# Side-chain changes in a nanobody against a rhodanese-like protein

The target was a rhodanese-like domain-containing protein from Verrucomicrobiales.

Target sequence: MKIIALLLSPLLVTLPVKAEPGKTKTGAIVHLNAREAAQLLIDKDEKKRPLIIDIRTSAEFREGHLEGARQIDFLEDDFSAKIRKLDRTRAYLIHCRSGGRSSHSLALWKKLGFKKVYHLDGGILAWEKARQPVIISKPR

Starting nanobody, numbered sequentially along the chain: EVQLVESGGGLVQTGDSLRLSCAASGSTSDFYLYAWFRQAPGKQRELVARVFSETFTKYADFAKVRFTISRDTAKQTVYLQMSSLRPEDTAVYYCAVYEDFRKYWGQGTQVTVSS

Co-folded model of the target and the binder:
Amino acid sequence: MKIIALLLSPLLVTLPVKAEPGKTKTGAIVHLNAREAAQLLIDKDEKKRPLIIDIRTSAEFREGHLEGARQIDFLEDDFSAKIRKLDRTRAYLIHCRSGGRSSHSLALWKKLGFKKVYHLDGGILAWEKARQPVIISKPR
Amino acid sequence: EVQLVESGGGLVQTGDSLRLSCAASGSTSDFYLYAWFRQAPGKQRELVARVFSETFTKYADFAKVRFTISRDTAKQTVYLQMSSLRPEDTAVYYCAVYEDFRKYWGQGTQVTVSS
Repeated sequence: MKIIALLLSPLLVTLPVKAEPGKTKTGAIVHLNAREAAQLLIDKDEKKRPLIIDIRTSAEFREGHLEGARQIDFLEDDFSAKIRKLDRTRAYLIHCRSGGRSSHSLALWKKLGFKKVYHLDGGILAWEKARQPVIISKPR
Repeated sequence: EVQLVESGGGLVQTGDSLRLSCAASGSTSDFYLYAWFRQAPGKQRELVARVFSETFTKYADFAKVRFTISRDTAKQTVYLQMSSLRPEDTAVYYCAVYEDFRKYWGQGTQVTVSS
């Protein structure tokens, strides 16, 4: 059965890595790959689902973003002020394009005492490479 | 403490070019964002351009075509190449750098464009 062989081949090659996010003394920061982030975002327990913070520019956000993401531009003067206003007891998933900007931001999230921050390693590029969905916010 | 020294300002004529420089010192070196702002007489200080990397820049609308921001991370220096200058570009130009999410300002350099 040709269909059965197709299904078995990709799954066997992509066996999950047994990395345990959050066990390494990184404090409140937990690093996730795209597959782990996608699973977390659809957890049956709605309270486990983090709020998504996309720290890219507005232009990047308009071209495509994760569903439900809130955009807070890392490059704007008011970035740290906006992060300070967030509910620090909530869980957040943060990302940028490739992980560079979001990695630089981690010191701020730690300094402000956020309870749980997930970092999407490789950003939206890794998310798209893993064939996870993006949406385009239509202008009004 | 962080110190910023702007240079390259001066009096020029309409259509001329200038290159502004800003050297940062007195820090442990982790500036992640560089910017240029300007303030014309009687106006609020406004963004001209900012850069995180060569790929991630932002320009004000008036600057998008005529101005280019760049940086040299090894020298902790940011540049603003200004071309086709106009009298409305007359302002004090300030550099800003960001370290540990704090913004530091230079003292400013005057650019005056005569008609």

Every structure and binding outcome here came from computation rather than experiment.

## Round 1: p.Arg50Tyr/p.Phe52Leu/p.Tyr98Phe/p.Lys103Tyr

Binder Arg50 (CDR2) touched target Leu75 and formed salt bridges with target Glu76 and Asp77, while binder Phe52 lay against target Phe74, Leu75, Arg101 and His104. Binder Tyr98 and Lys103 (CDR3) both engaged target Asp77. The mutant was classified as affinity-reducing in the prediction.

It could not be placed reliably. Stripping two positive charges and a hydroxyl from beside an acidic loop was a plausible cause. The starting sequence remained the working design.

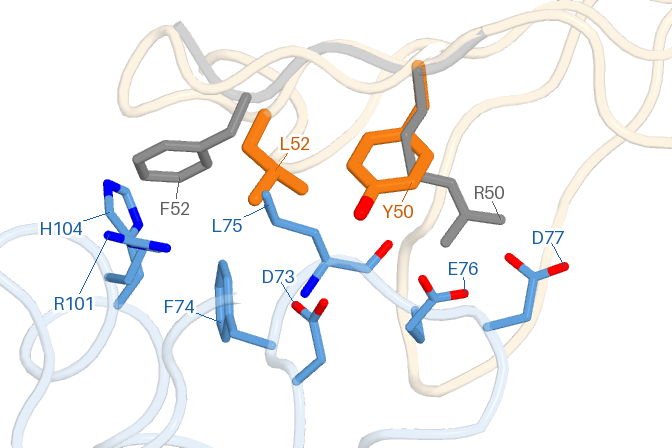
Changes p.Phe52Leu/p.Arg50Tyr, overlaid on the earlier pose near target Phe74, Leu75 and Glu76, with old side chains gray, new ones orange and target residues blue. Here and below, any dashes link polar atoms that lie close in one sampled model; the text goes by what most predictions agree on, which may be fewer bonds.

## Round 2: p.Leu33Arg/p.Phe52Met

Binder Leu33 (CDR1) rested on target Leu75, which the binder's Phe52 ring also touched. For this variant, the predicted strength of binding shrank.

No dependable pose emerged, and the pair was dropped. A charge beside a hydrophobic side chain, or the loss of the ring, may have been responsible.

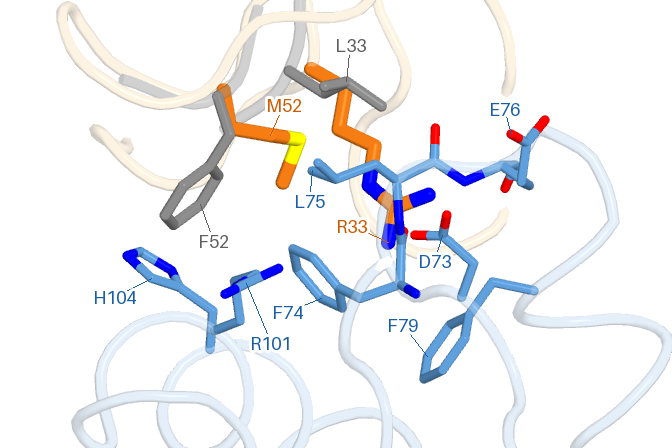
Changes p.Phe52Met/p.Leu33Arg, overlaid on the earlier pose near target Phe74, Leu75 and His104.

## Round 3: p.Tyr98Arg

Binder Tyr98 made a hydrogen bond to target Asp77. The variant was predicted to bind more tightly than the working design.

Binder Arg98 formed a salt bridge with target Asp77 and hydrogen bonds to the backbone of target Phe74, Leu75 and Glu76. Arginine's several donors and positive charge probably suited this acidic loop, outweighing a lost bridge between binder Lys58 and target Glu76. The change was kept.

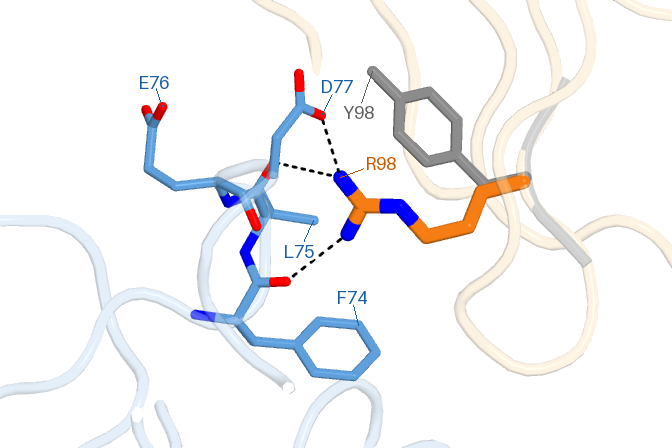
Change p.Tyr98Arg beside target Phe74 to Asp77, with the old binder overlaid on the new pose.

## Round 4: p.Leu33Ile/p.Arg50Asn/p.Phe56Tyr

Binder Leu33, Arg50 and Phe56 (CDR2) all touched target Leu75. Arg50 also bridged to target Glu76, and Phe56 reached target Arg101. Computed affinity turned out far lower.

The binding mode was unresolved, and the set was discarded. Asparagine, short and neutral, could not replace a salt bridge, making it the chemical suspect.

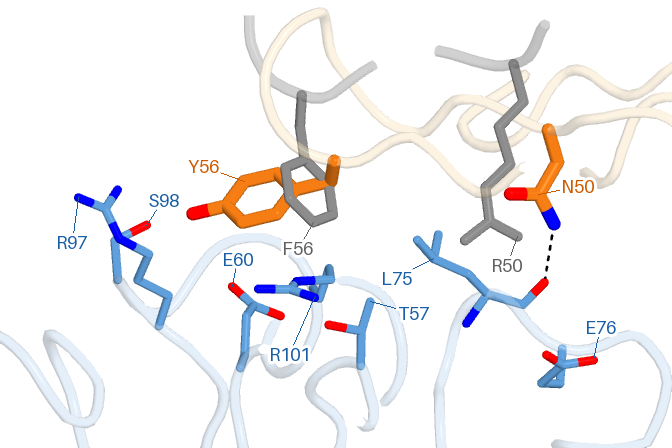
Changes p.Phe56Tyr/p.Arg50Asn near target Glu60, Leu75, Glu76 and Arg101.

## Round 5: p.Leu33Ile/p.Phe52Tyr/p.Phe56Tyr/p.Asp100Ser

Binder Leu33, Phe52 and Phe56 surrounded target Leu75, with both rings also meeting target Arg101. Binder Asp100 (CDR3) paired with target Lys111. The model suggested that these changes enhanced recognition of the target.

The pose shifted, with binder Ile33 still on target Leu75. Binder Tyr52 added hydrogen bonds to target His104 and the Arg101 backbone, Tyr56 to target Glu60 and Arg101, and Ser100 to the target's His104 backbone. The binder's Lys58 bridge returned.

The hydroxyls probably satisfied polar groups bordering the hydrophobic patch, though no change was isolated. All four were kept. Since Ile33 and Tyr56 were accommodated here, suspicion for round 4 fell further on Asn50.

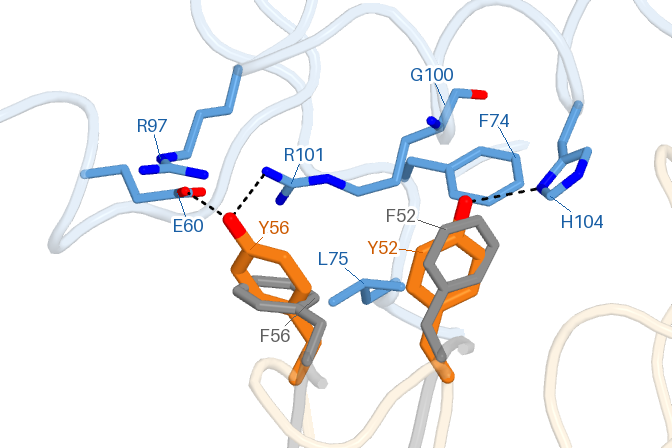
Changes p.Phe52Tyr/p.Phe56Tyr near target Glu60, Leu75, Arg101 and His104.

## Round 6: p.Tyr32Val/p.Tyr56Ile

Binder Tyr32 (CDR1) leaned on target His104, and binder Tyr56 spanned target Glu60, Leu75 and Arg101. Set against the working design, the variant's modelled binding was inferior.

Binder Val32 touched target Phe74 and His104, but Ile56 retained only target Arg101 and made no hydrogen bonds, a likely cost. Neither change was retained.

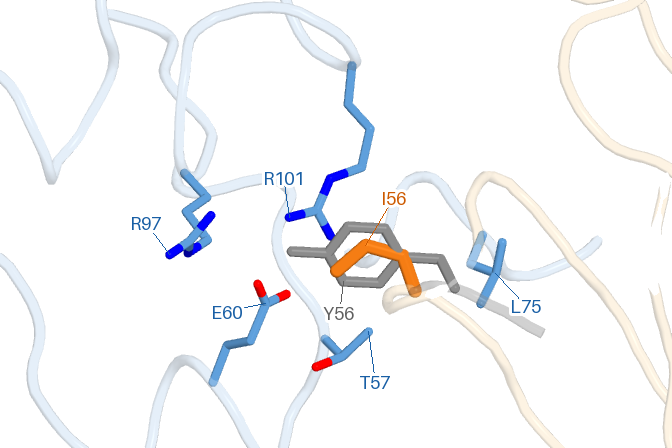
Change p.Tyr56Ile near target Glu60, Leu75 and Arg101.

## Round 7: p.Tyr32Val

Binder Tyr32, resting on target His104, was now replaced alone. The prediction classified this mutant as roughly affinity-neutral.

Valine again reached target Phe74 and His104, so a ring appeared dispensable here, which implicated Ile56 in round 6. The working design kept Tyr32.

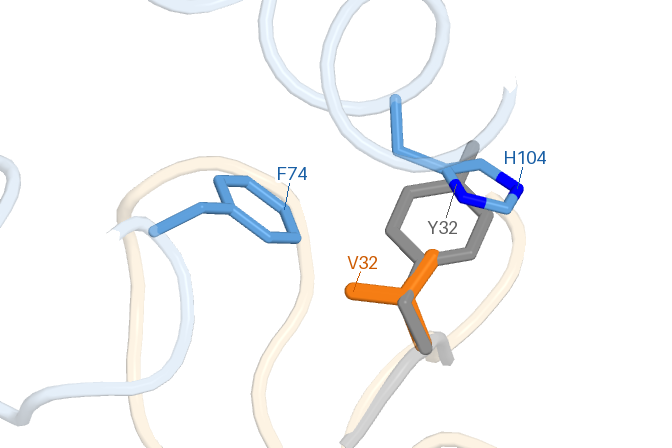
Change p.Tyr32Val beside target Phe74 and His104.

## Round 8: p.Tyr52Thr/p.Arg98Tyr

Binder Tyr52 contacted target Phe74, Leu75, Arg101 and His104, while binder Arg98 bonded to the backbone of target Phe74 and Glu76. Predicted binding strength shrank sharply.

The complex could not be modelled with confidence, and the pair was rejected. Threonine probably lacked tyrosine's reach, and the second change undid round 3.

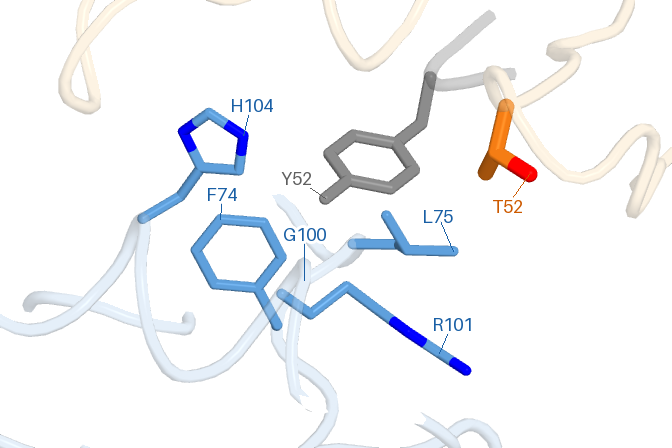
Change p.Tyr52Thr near target Phe74, Leu75, Arg101 and His104.

## Round 9: p.Thr57Ile/p.Phe101Tyr/p.Arg102Val

Binder Phe101 (CDR3) lay against target Ala107, Leu108 and Lys111 on a helix. Binder Thr57 (CDR2) and Arg102 (CDR3) had no consistent partners. The modelled complex was tighter than that of the working design.

Binder Tyr101 kept the same neighbours, and Ile57 and Val102 gained none, so the contacts did not explain the improvement. All three were carried forward.

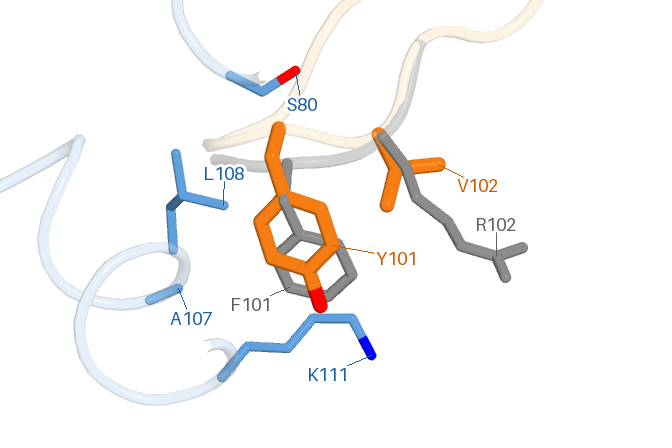
Changes p.Phe101Tyr/p.Arg102Val near target Ala107, Leu108 and Lys111.

## Round 10: p.Arg98Lys

Binder Arg98 donated hydrogen bonds to the backbone of target Phe74 and Glu76. Predicted affinity after the change turned out lower.

Lysine only grazed target Phe74 and Ser80, and binder Ser100 lost its bond to target His104. Charge alone seemed insufficient without arginine's broad, branched tip. Arg98 stayed.

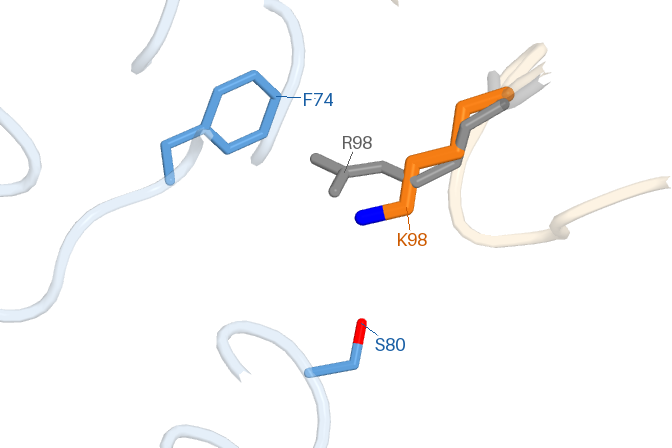
Change p.Arg98Lys near target Phe74 and Ser80, with the old binder overlaid on the new pose.

## Round 11: p.Ser29Asp/p.Glu99Gly

Neither binder Ser29 (CDR1) nor Glu99 (CDR3) made lasting contact with the target. The model suggested that the pair enhanced recognition.

Binder Asp29 remained unengaged and Gly99 just brushed target Phe74, too little to account for the gain. Glycine may have eased the conformation of CDR3. Both entered the working design.

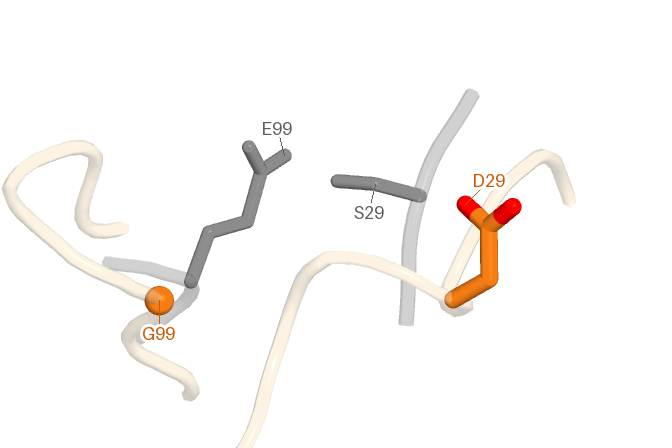
Changes p.Glu99Gly/p.Ser29Asp, with no target residue close enough to draw.

## Round 12: p.Tyr32Phe/p.Tyr52Ser/p.Gly99Pro

Binder Tyr32 and Tyr52 both met target His104, Tyr52 also touched target Leu75 and Arg101, and binder Gly99 skimmed target Phe74. Against the working design, computed binding was far inferior.

Binder Phe32 spread across target Phe74, Leu75, Arg101 and His104, and the Pro99 backbone bonded to target His104, but Ser52 scarcely reached target Leu75. These additions probably could not replace the ring at 52, though proline may also have strained CDR3. The set was dropped.

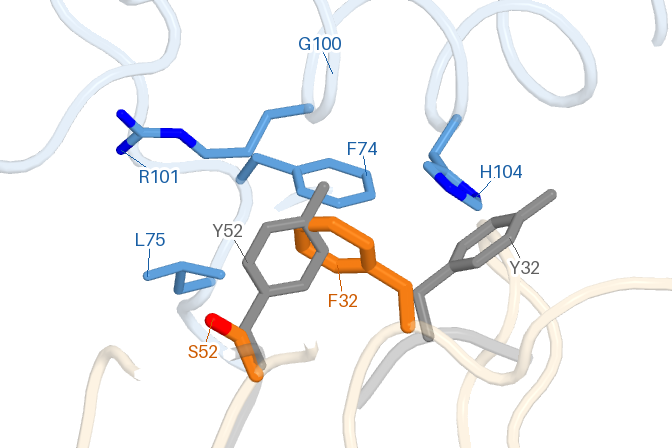
Changes p.Tyr32Phe/p.Tyr52Ser near target Phe74, Leu75, Arg101 and His104.

## Round 13: p.Tyr32Arg

Binder Tyr32 had target His104 as its only partner. The mutant was classified as strongly affinity-reducing in the prediction.

Binder Arg32 gained a hydrogen bond to target His104, and Arg98 gained bonds too, but Ser100 lost its backbone bond. A positive charge may have been unwelcome near target Arg101. The change was discarded.

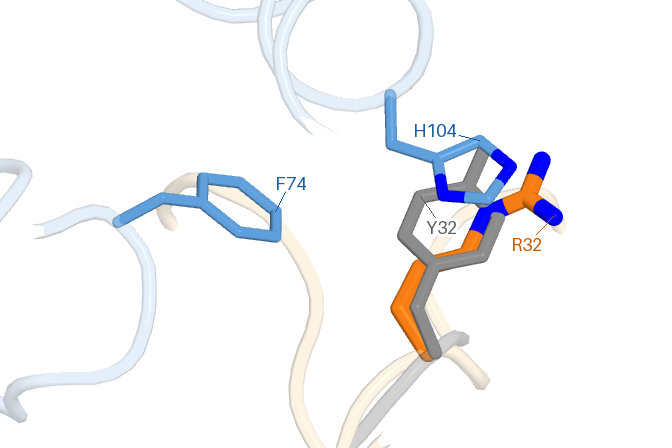
Change p.Tyr32Arg beside target Phe74 and His104.

## Round 14: p.Tyr32Met/p.Tyr52Arg/p.Arg98Thr

Binder Tyr32 and Tyr52 flanked target His104, while binder Arg98 held the target's backbone at Phe74 and Glu76. The expected strength of binding shrank greatly.

No trustworthy arrangement was found. Two hydrogen-bonding anchors had gone together, and binder Arg52 might have repelled target Arg101. None of the changes was kept.

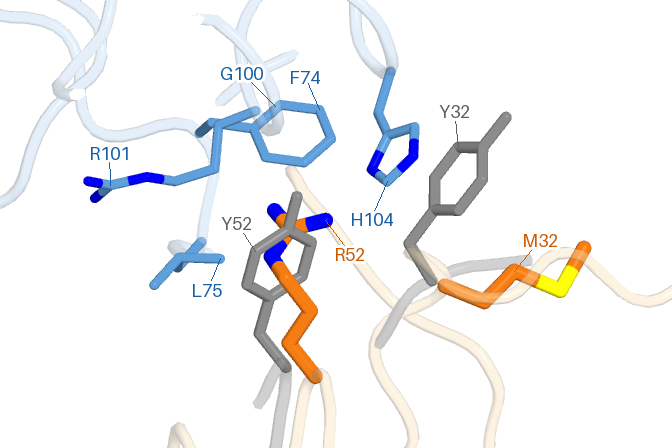
Changes p.Tyr52Arg/p.Tyr32Met, overlaid on the earlier pose near target Leu75, Arg101 and His104.

## Round 15: p.Tyr32His

Binder Tyr32, against target His104, was exchanged for a smaller ring. The variant was predicted to bind less tightly than the working design.

Histidine kept that contact, but the binder's Ser100 backbone bond moved from target His104 to Leu108. Taken with valine and arginine, this suggested that position 32 preferred some hydrophobic character. Tyr32 remained.

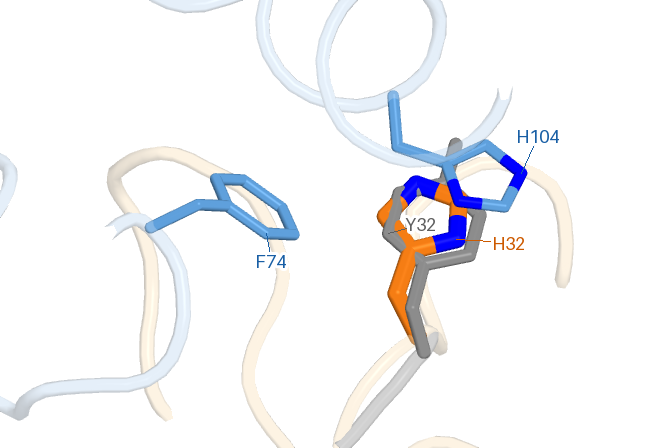
Change p.Tyr32His beside target Phe74 and His104.

## Round 16: p.Gly99Leu

Binder Gly99 made only glancing contact with target Phe74. Modelled affinity turned out much lower.

Leucine found no stable partner, so the contacts explained little. A preference for glycine's small size or flexibility would fit the glutamate, proline and leucine designs alike. Gly99 was retained.

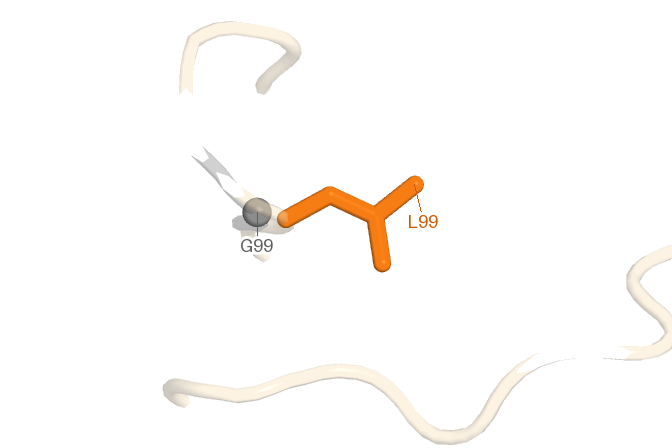
Change p.Gly99Leu, with no target residue close enough to draw.

## Round 17: p.Ile33Thr/p.Arg50Val

Binder Ile33 and Arg50 both touched target Leu75, and Arg50 also bonded to its backbone and bridged to target Glu76. The model suggested that these changes severely hindered recognition.

The pose was uncertain, and the pair was rejected. Both hydrophobic contact and charge pairing were probably weakened.

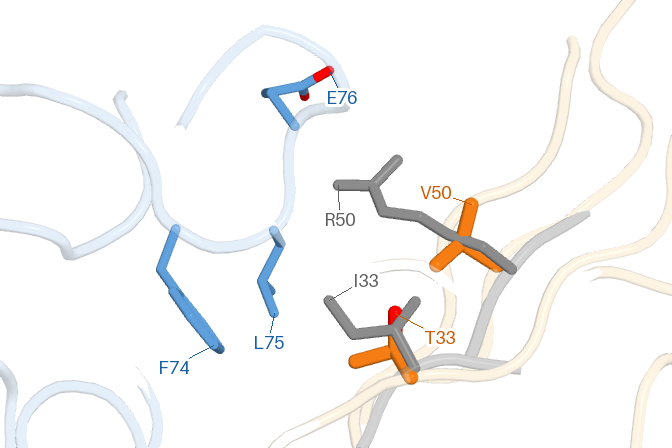
Changes p.Arg50Val/p.Ile33Thr, overlaid on the earlier pose near target Phe74, Leu75 and Glu76.

## The final design and the target's preferences

The best design arose in round 11 and combined the changes of rounds 3, 5, 9 and 11. It had a confidently modelled interface and was predicted to bind far better than the start.

Final sequence: EVQLVESGGGLVQTGDSLRLSCAASGSTDDFYIYAWFRQAPGKQRELVARVYSETYIKYADFAKVRFTISRDTAKQTVYLQMSSLRPEDTAVYYCAVRGSYVKYWGQGTQVTVSS

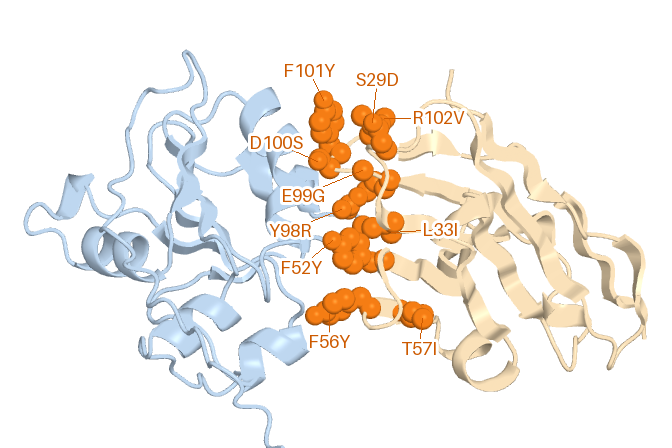
The whole final complex, with the target pale blue, the binder pale orange and side chains differing from the start as orange spheres.

At the target's Phe74 to Asp77 loop, the predictions favored positive hydrogen-bond donors: binder Arg50 and Arg98, supported by Lys58 and Lys103. Arginine at 98 outperformed both tyrosine and lysine.

Around target Leu75, Arg101 and His104, they favored aliphatic Ile33 and tyrosines at binder positions 52 and 56, which combined ring contact with hydrogen bonding, the latter tyrosine also reaching target Glu60. Along the target helix from His104 to Lys111, the favored design placed a small polar residue at binder position 100 and an aromatic one at 101. Binder position 32 accepted tyrosine or valine.

The predictions argued against arginine or histidine at binder position 32 and leucine at 99. Every variant that removed Arg50 or the ring at 52 also fared worse, although those changes were only tested alongside others.